# Mutations in a nanobody designed against a putative mycobacterial quinol monooxygenase

## The starting design

The starting design is a 119-residue nanobody (VHH) directed at a putative quinol monooxygenase from Mycobacterium sp. Every structure and effect described here is predicted, with no binding measurement behind it.

Target sequence: MAANNEVVLIAEATALPGKHDDLRHAFDILVRQTRAEEGVNAFILHEARDKPGHFMLYEVYRDQSAVEAHFATAHFGAIVKALAEFAEGGVPRLTYYTETGS

Starting nanobody sequence: QVQLVESGGGLVQAGGSLRLSCAASGITISNYIMGWYRQAPGKERELVAGIIMNLDDTYYADSVKGRFTISRDNAKNTVYLQMNSLKPEDTAVYYCAAWDPPRTGKEYWGQGTQVTVSS

The two are predicted to dock like this:
């Protein structure tokens, strides 16, 4: 069995009142720029159907080195600043997952 | 265990200055996103200033731009907030925060230090 080095990350953030469009715009830019990174296998933005302004990113990286490369980019720096201004709590909730192999 | 200990708060007259310190242990700040947040009574906690260490990139809330400066001393594992031209509206408990998105995604918070600006 080959080792699966992929890293799966779910990121969630909720826009502050009146900041939905600002946060959505910042995420749209992040998605476009992140797609250019070699080690990013998936980077897909979702919005909750019953919670306008609650966003979820489904992120898959080739390995931990690709995660660290993403978090060192200028466009990650830009989303950090946008989250600090437009999101509840000022940071997203990040959850790292391990594939179960089922 | 991670600890963030704020100091340097106090009472100051409007127009005055204070310098806050956040001494970190259990982490190496050069690998983190570090920030200062504040919370006034009856208000939501809000960003004051942050620094993305590996990018050497700083950012500020609009209300403090030009008056406050975030800085670091990696050798002392300490982050600072220089607060100049203080206004009564700056009165709040100031919290230091550390965030490690690429490893754990966890955020850590200090206990806070009170800043009171009188007229």
């Amino acid at each position: 069995m080959a080792a699966n080095n992929e890293v799966v990350l779910i990121a969630e953030a909720t826009a502050l009142p009146g900041k939905h469009d600002d946060l959505r715009h910042a995420f749209d830019i992040l998605v476009r720029q992140t797609r250019a990174e070699e080690g990013v296998n998936a980077f897909i933005l979702h919005e909750a159907r019953d919670k306008p302004g609650h966003f979820m990113l489904y992120e898959v990286y080739r390995d931990q080195s690709a995660v660290e490369a993403h978090f060192a980019t200028a466009h990650f720096g830009a989303i950090v600043k946008a989250l600090a201004e437009f999101a509840e709590g000022g940071v997203p909730r990040l959850t790292y997952y391990t594939e179960t192999g089922s | 265990q991670v600890q963030l200990v704020e100091s340097g708060g106090g009472l100051v007259q409007a127009g005055g200055s204070l310098r806050l310190s956040c001494a970190a242990s259990g982490i190496t700040i050069s690998n983190y996103i570090m920030g200062w947040y504040r919370q006034a009574p009856g208000k939501e906690r809000e960003l004051v200033a942050g620094i993305i260490m590996n990018l050497d990139d700083t950012y500020y809330a609009d209300s403090v731009k030009g008056r406050f400066t975030i800085s670091r001393d990696n050798a002392k594992n300490t982050v600072y907030l220089q607060m100049n031209s203080l206004k009564p509206e700056d009165t709040a408990v100031y919290y230091c925060a550390a965030w490690d998105p690429p490893r754990t995604g966890k955020e850590y918070w200090g206990q806070g230090t009170q800043v009171t600006v009188s007229s």

Numbering runs sequentially along each chain and follows no antibody convention. The nanobody's CDR1 and CDR2 cover a helical face of the target, with Ile33, Ile52 and Tyr59 gathered around the target's Val80 and Asp57 paired with its Lys81. CDR3 lies between the target's helical residues Gln64, Glu68 and Phe71 and its strand residues Leu94 and Tyr96. Each candidate is made from, and compared with, the best design so far, called the working design.

## T104I

The nanobody's Thr104, in CDR3, only grazes the target's Tyr96. Calculations indicate that T104I disfavors complex formation. Isoleucine finds no steady partner, and the backbone hydrogen bond from Pro102 to the target's Tyr96 disappears. A disturbed loop may cost more than the nanobody gains from new contacts at Tyr37 and Glu107.

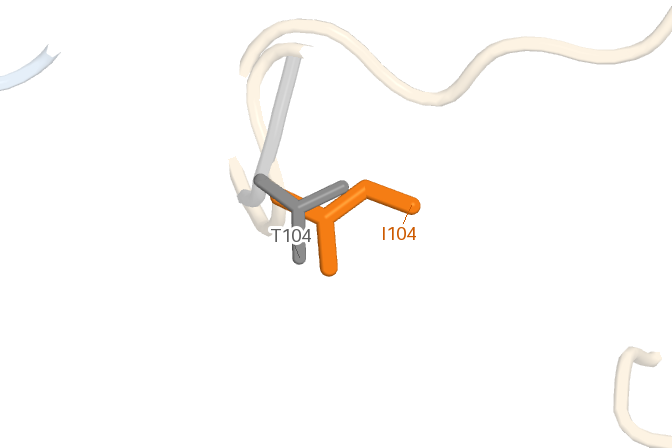
T104I is shown with no target residue near enough to draw; in all close-ups the old side chain is gray, the new one orange and target residues blue. The close-ups each come from a single predicted structure, whose polar contacts are dashed; the description keeps to bonds found in a majority of the models.

## I33N/Y59V/P102F

Ile33 rests against the target's Phe76 and Val80, and Tyr59 spans its Val80, Lys81 and Ala84. Pro102 meets the target's Glu68 and Phe71 while its backbone hydrogen-bonds to Gln64 and Tyr96. When I33N/Y59V/P102F is introduced, the predicted complex is far weaker. No reliable binding position emerges, so the loss cannot be traced to particular contacts.

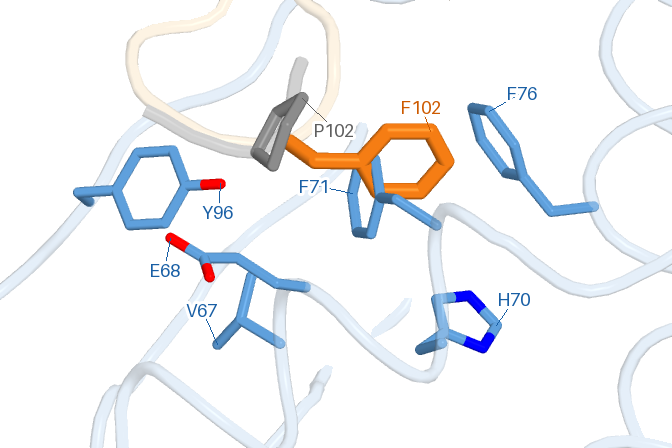
P102F is laid onto the earlier design's pose, near the target's Glu68, Phe71 and Tyr96.

## D57Q/Y59E/R103K

Asp57 and Arg103 form salt bridges with the target's Lys81 and Glu68, respectively, and Tyr59 covers the helix around Lys81. The modeled complex suggests that D57Q/Y59E/R103K greatly loosens binding. Glu59 takes over the bridge to Lys81 but leaves Val80 and Ala84, Gln57 hydrogen-bonds to the backbone of the target's Gly77, and Lys103 hardly reaches Glu68. Relocating one salt bridge apparently cannot make up for these losses.

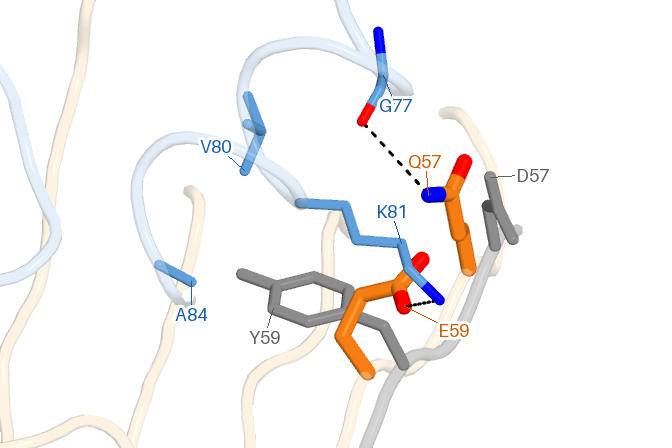
Y59E and D57Q are shown with the target's Gly77, Val80, Lys81 and Ala84.

## R103Y

This candidate replaces only Arg103, the partner of the target's Glu68. No appreciable effect on affinity is expected from R103Y. Tyrosine lies against Glu68 and hydrogen-bonds to it, while Pro102 loses touch with that residue. The new contacts seem a fair exchange for the salt bridge.

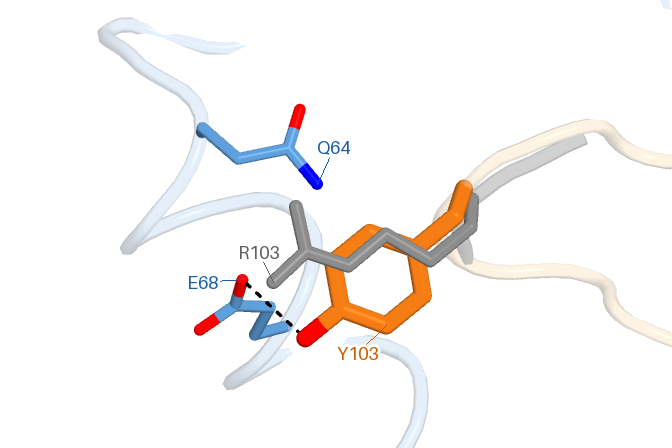
R103Y is shown beside the target's Gln64 and Glu68.

## P102A

The ring of Pro102 contacts the target's Glu68 and Phe71. Incorporating P102A is predicted to leave affinity essentially unaltered. Alanine keeps the Phe71 contact and both backbone hydrogen bonds, and the nanobody's Asn54 gains a bond to the backbone of Phe71. The proline ring itself thus appears dispensable.

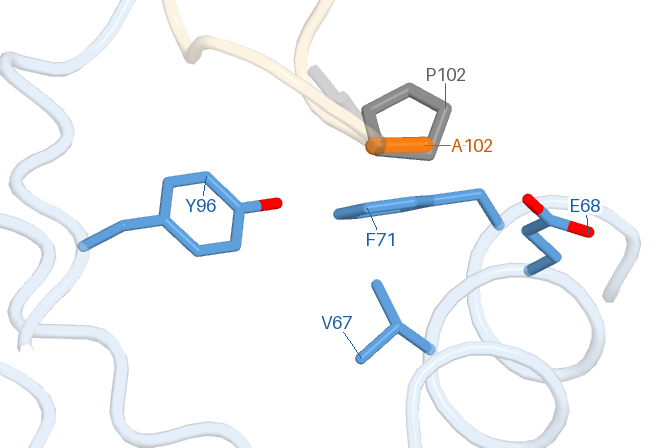
P102A is shown with the target's Val67, Glu68, Phe71 and Tyr96.

## I33D/Y59H/R103L

Ile33 and Tyr59 both touch the target's Val80, and Arg103 pairs with its Glu68. Calculations indicate that I33D/Y59H/R103L strongly disfavors complex formation. The candidate cannot be placed on the target with confidence. Putting a charge against Phe76 and Val80 is one plausible cause, though the mutations cannot be separated.

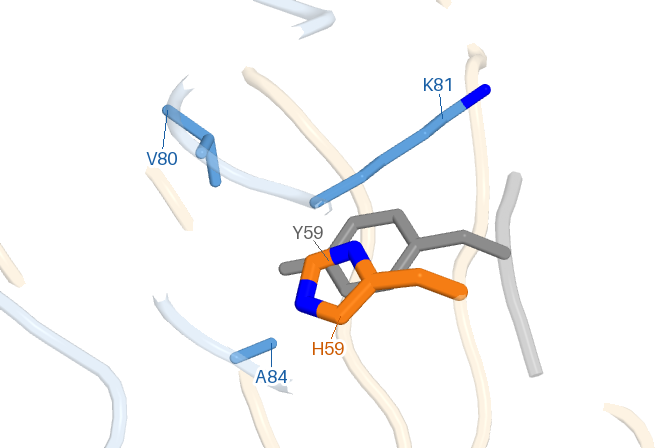
Y59H is shown with the target's Val80, Lys81 and Ala84.

## I33F/L55W

Ile33 contacts the target's Phe76 and Val80, and Leu55 its Ala72. With I33F/L55W, the predicted complex is about as tight as before. Phe33 reaches Val80 and Val91, and Trp55 spreads over Thr73, Phe76 and Gly77. The nanobody's Tyr59, however, loses its hold on Val80 and Lys81, so the larger rings seem to redistribute contact without net gain.

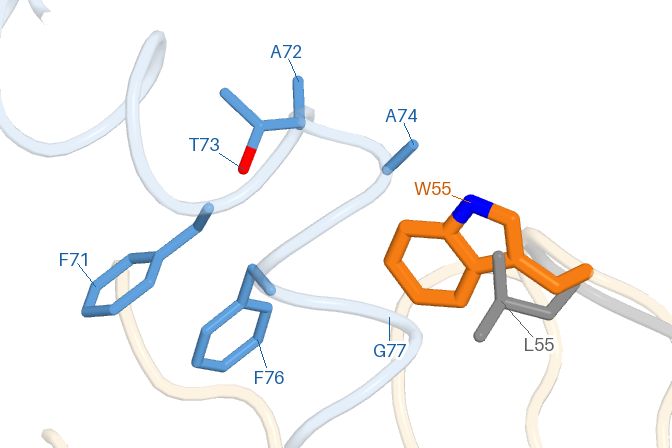
L55W is shown near the target's Ala72, Thr73, Phe76 and Gly77, with the old binder laid onto the new pose.

## Y59S

Tyr59, in CDR2, lies along the target's Val80, Lys81 and Ala84. The model suggests that Y59S loosens binding severely. Serine retains only Lys81. This single mutation isolates the tyrosine's contribution, which probably comes from covering the nonpolar helix surface on either side of the lysine.

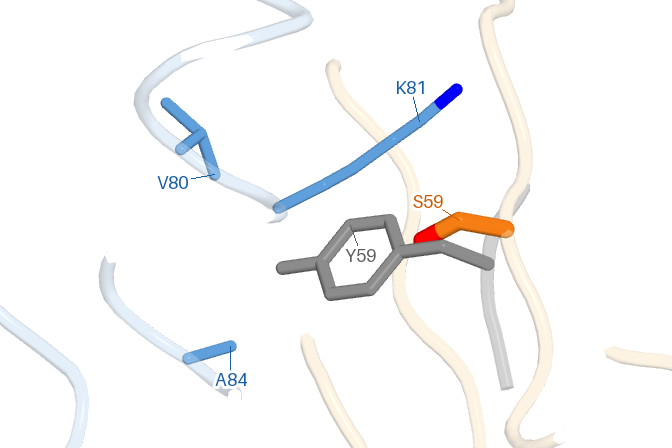
Y59S is shown against the target's Val80, Lys81 and Ala84.

## I52V/G105P

Ile52 sits against the target's Gly77 and Val80, while Gly105 brushes its Leu94 and Tyr96. The expected effect of I52V/G105P on affinity is highly detrimental. Val52 scarcely reaches Val80. Pro105 settles against Leu94 and Tyr96, but Pro102 loses its bond to Tyr96 and Trp99 its contact with Val91. Either the shorter side chain or a stiffened CDR3 could be responsible.

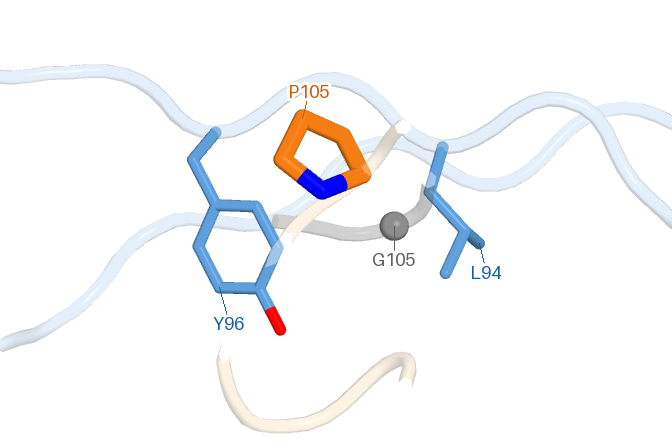
G105P is shown beside the target's Leu94 and Tyr96.

## M53I/D57E/P102I

Met53 has no lasting target contact, Asp57 pairs with the target's Lys81, and Pro102 touches its Glu68 and Phe71. Incorporating M53I/D57E/P102I is predicted to boost affinity, and this candidate becomes the working design. The longer Glu57 keeps the salt bridge and also lies along Lys81, which may explain the gain, although no mutation is isolated. Ile102 preserves the backbone bonds and the Phe71 contact, and Ile53 stays clear of the target.

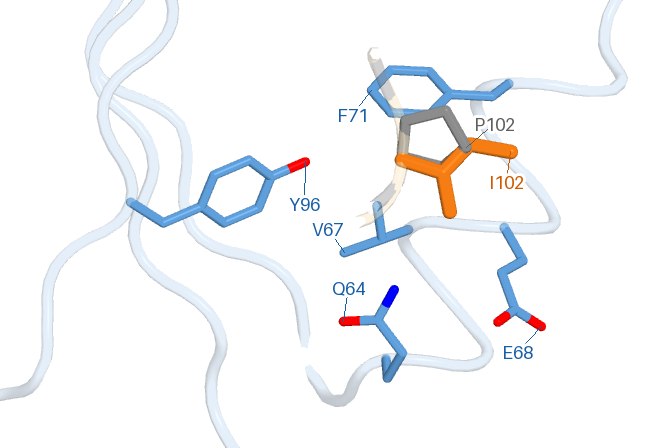
P102I is shown with the target's Gln64, Glu68, Phe71 and Tyr96.

## T58S/Y59W

Thr58 makes only glancing contact with the target's Lys81, whereas Tyr59 extends from its Val80 to Ala84. Calculations indicate that T58S/Y59W heavily disfavors complex formation. Ser58 behaves much like threonine, and Trp59 keeps Val80 and Lys81 but misses Ala84. Tryptophan is the likelier cause, suggesting that ring shape matters here as well as bulk.

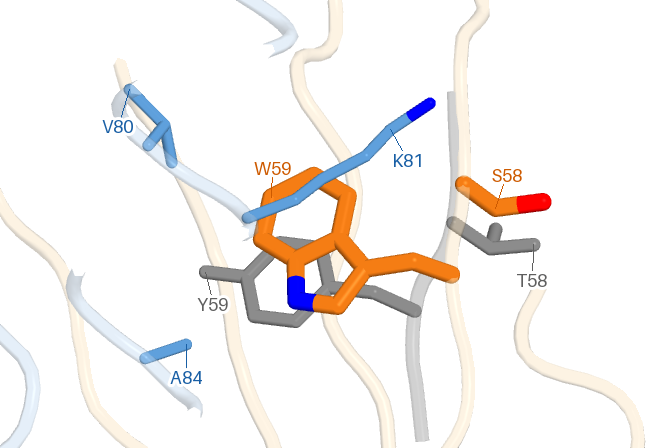
Y59W and T58S are shown with the target's Val80, Lys81 and Ala84.

## E57L/I102L

Glu57 holds the target's Lys81 by charge and packing, and Ile102 rests against its Phe71. Once E57L/I102L is introduced, the modeled complex is much weaker. Leu57 still touches Lys81 but cannot form a salt bridge, and Ile52 loses the target's Gly77. Since Leu102 keeps isoleucine's contacts and adds Glu68, the missing charge is the more probable explanation.

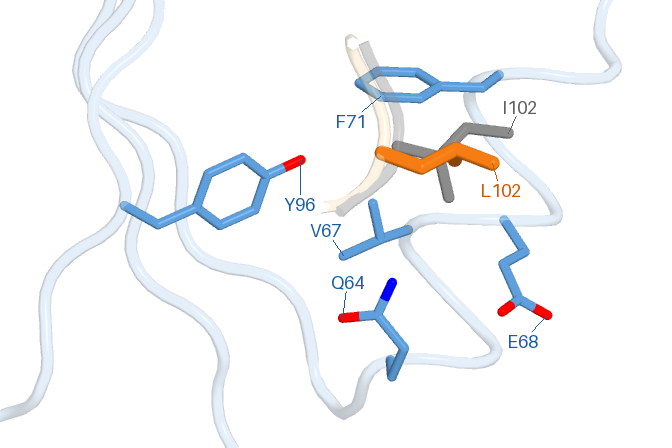
I102L is shown with the target's Gln64, Glu68, Phe71 and Tyr96.

## L55I/P101G

Leu55 touches the target's Ala72, and Pro101 nestles against its Phe71 and Phe76 while bonding to Tyr96 through the backbone. The modeled complex suggests that L55I/P101G loosens binding sharply. Ile55 keeps Ala72, but Gly101 retains only the hydrogen bond. Losing the proline probably both uncovers the two aromatic rings and makes the loop more flexible.

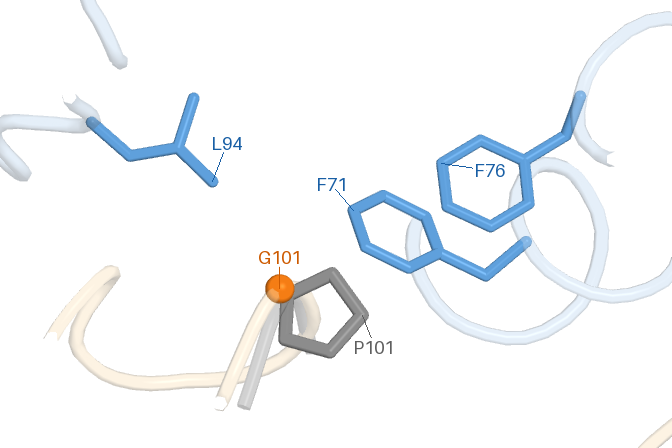
P101G is shown with the target's Phe71, Phe76 and Leu94.

## Y32L/R103Y

Tyr32 has no steady target contact, and Arg103 now only skims the target's Gln64 and Tyr96, without its original salt bridge. The expected effect of Y32L/R103Y on affinity is beneficial, and both mutations enter the working design. Tyr103 lies against Gln64 and Glu68 and hydrogen-bonds to the latter. R103Y was neutral earlier and may help now because it replaces a largely idle arginine. Leu32 makes no stable contact, but an indirect contribution remains possible.

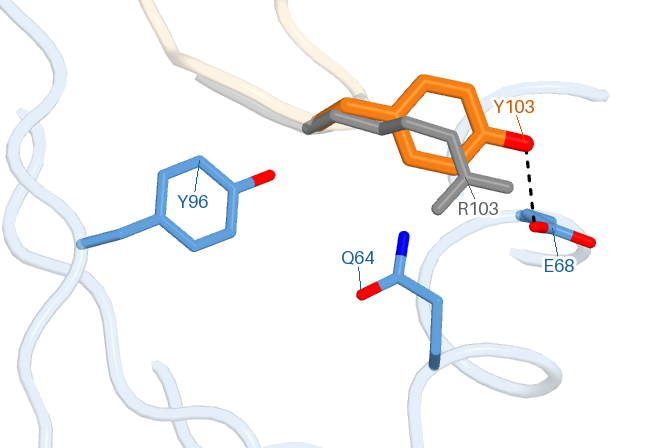
R103Y is shown with the target's Gln64, Glu68 and Tyr96.

## W99L/I102P

Trp99 contacts the target's Val91, Pro92 and Leu94, and Ile102 its Phe71. Incorporating W99L/I102P is not expected to alter affinity appreciably. Leu99 gives up Val91, while the restored proline keeps isoleucine's contacts. The two mutations could each be neutral or could offset one another.

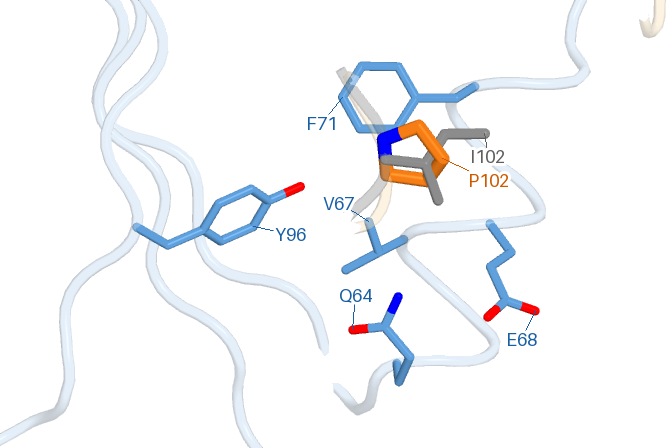
I102P is shown with the target's Gln64, Glu68, Phe71 and Tyr96.

## W99L

Here Trp99, lying against the target's Val91, Pro92 and Leu94, is replaced while Ile102 stays. Calculations indicate that W99L favors complex formation, and it joins the working design. Leucine keeps Pro92 and Leu94. In the nanobody framework, Tyr37 gains a hydrogen bond to the backbone of the target's Gly89, and Leu47 regains contact with Ala84. The smaller side chain may let the framework settle closer. Comparison with the preceding candidate also favors isoleucine over proline at position 102 in this background.

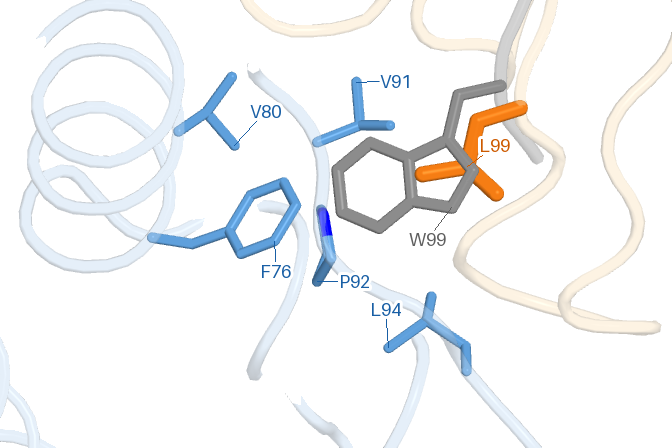
W99L is shown with the target's Val91, Pro92 and Leu94, along with Phe76 and Val80.

## I102G/T104S

Ile102 now touches the target's Glu68 and Phe71 and bonds to its Gln64 and Tyr96, while Thr104 grazes Tyr96. When I102G/T104S is introduced, the predicted complex is weaker. Gly102 retains only the Gln64 bond, Ser104 remains peripheral, and Tyr37 loses its bond to the target's Gly89. Since alanine was tolerated earlier, position 102 may need at least a small side chain, though serine could share the cost.

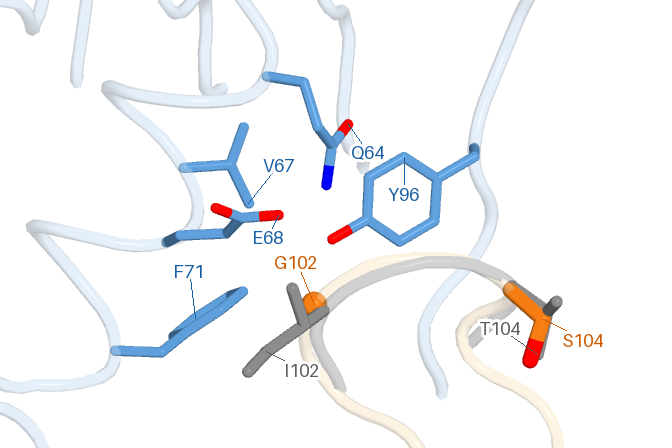
I102G and T104S are shown with the target's Gln64, Glu68, Phe71 and Tyr96.

## T104Y

Thr104 still sits at the edge of the target's Tyr96. The model suggests that T104Y loosens binding. The ring merely brushes Leu94 and Tyr96, and the bond from Tyr37 to the target's Gly89 is lost. As with isoleucine here, a larger side chain seems to disturb other contacts without securing its own.

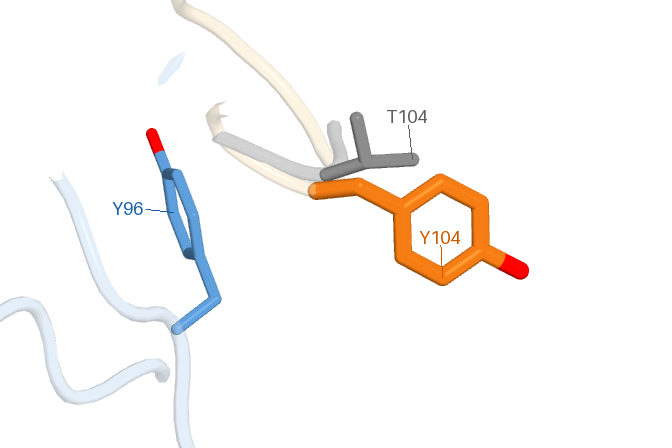
T104Y is shown beside the target's Tyr96.

## The final design

The best design overall carries Y32L/M53I/D57E/W99L/P102I/R103Y. It is predicted to bind far better than the starting design, and its interface is modeled with confidence.

Final nanobody sequence: QVQLVESGGGLVQAGGSLRLSCAASGITISNLIMGWYRQAPGKERELVAGIIINLDETYYADSVKGRFTISRDNAKNTVYLQMNSLKPEDTAVYYCAALDPIYTGKEYWGQGTQVTVSS

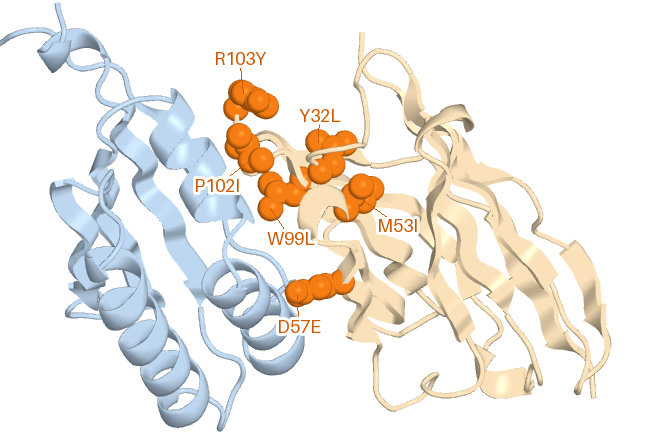
The whole final complex is shown with the target pale blue, the binder pale orange and the side chains that differ from the start as orange spheres.

## What this target wants from a binder

On the helical face, the predictions favor tyrosine at nanobody position 59, spanning the target's Val80, Lys81 and Ala84. They also favor nonpolar residues at 33 and 52 around Val80, and an acid at 57 to pair with Lys81, with glutamate in the best design.

In CDR3, they favor leucine over tryptophan at 99 against the target's Pro92 and Leu94, and proline at 101 against Phe71 and Phe76. Isoleucine suits position 102, whose backbone bonds to Gln64 and Tyr96, and tyrosine at 103 engages Gln64 and Glu68.

The clearest mutations to avoid are replacing Tyr59 and enlarging Thr104. Polar residues at 33, valine at 52, an uncharged residue at 57, glycine at 101 or 102 and proline at 105 also accompany weaker predicted binding, although each appears only in combination with other mutations.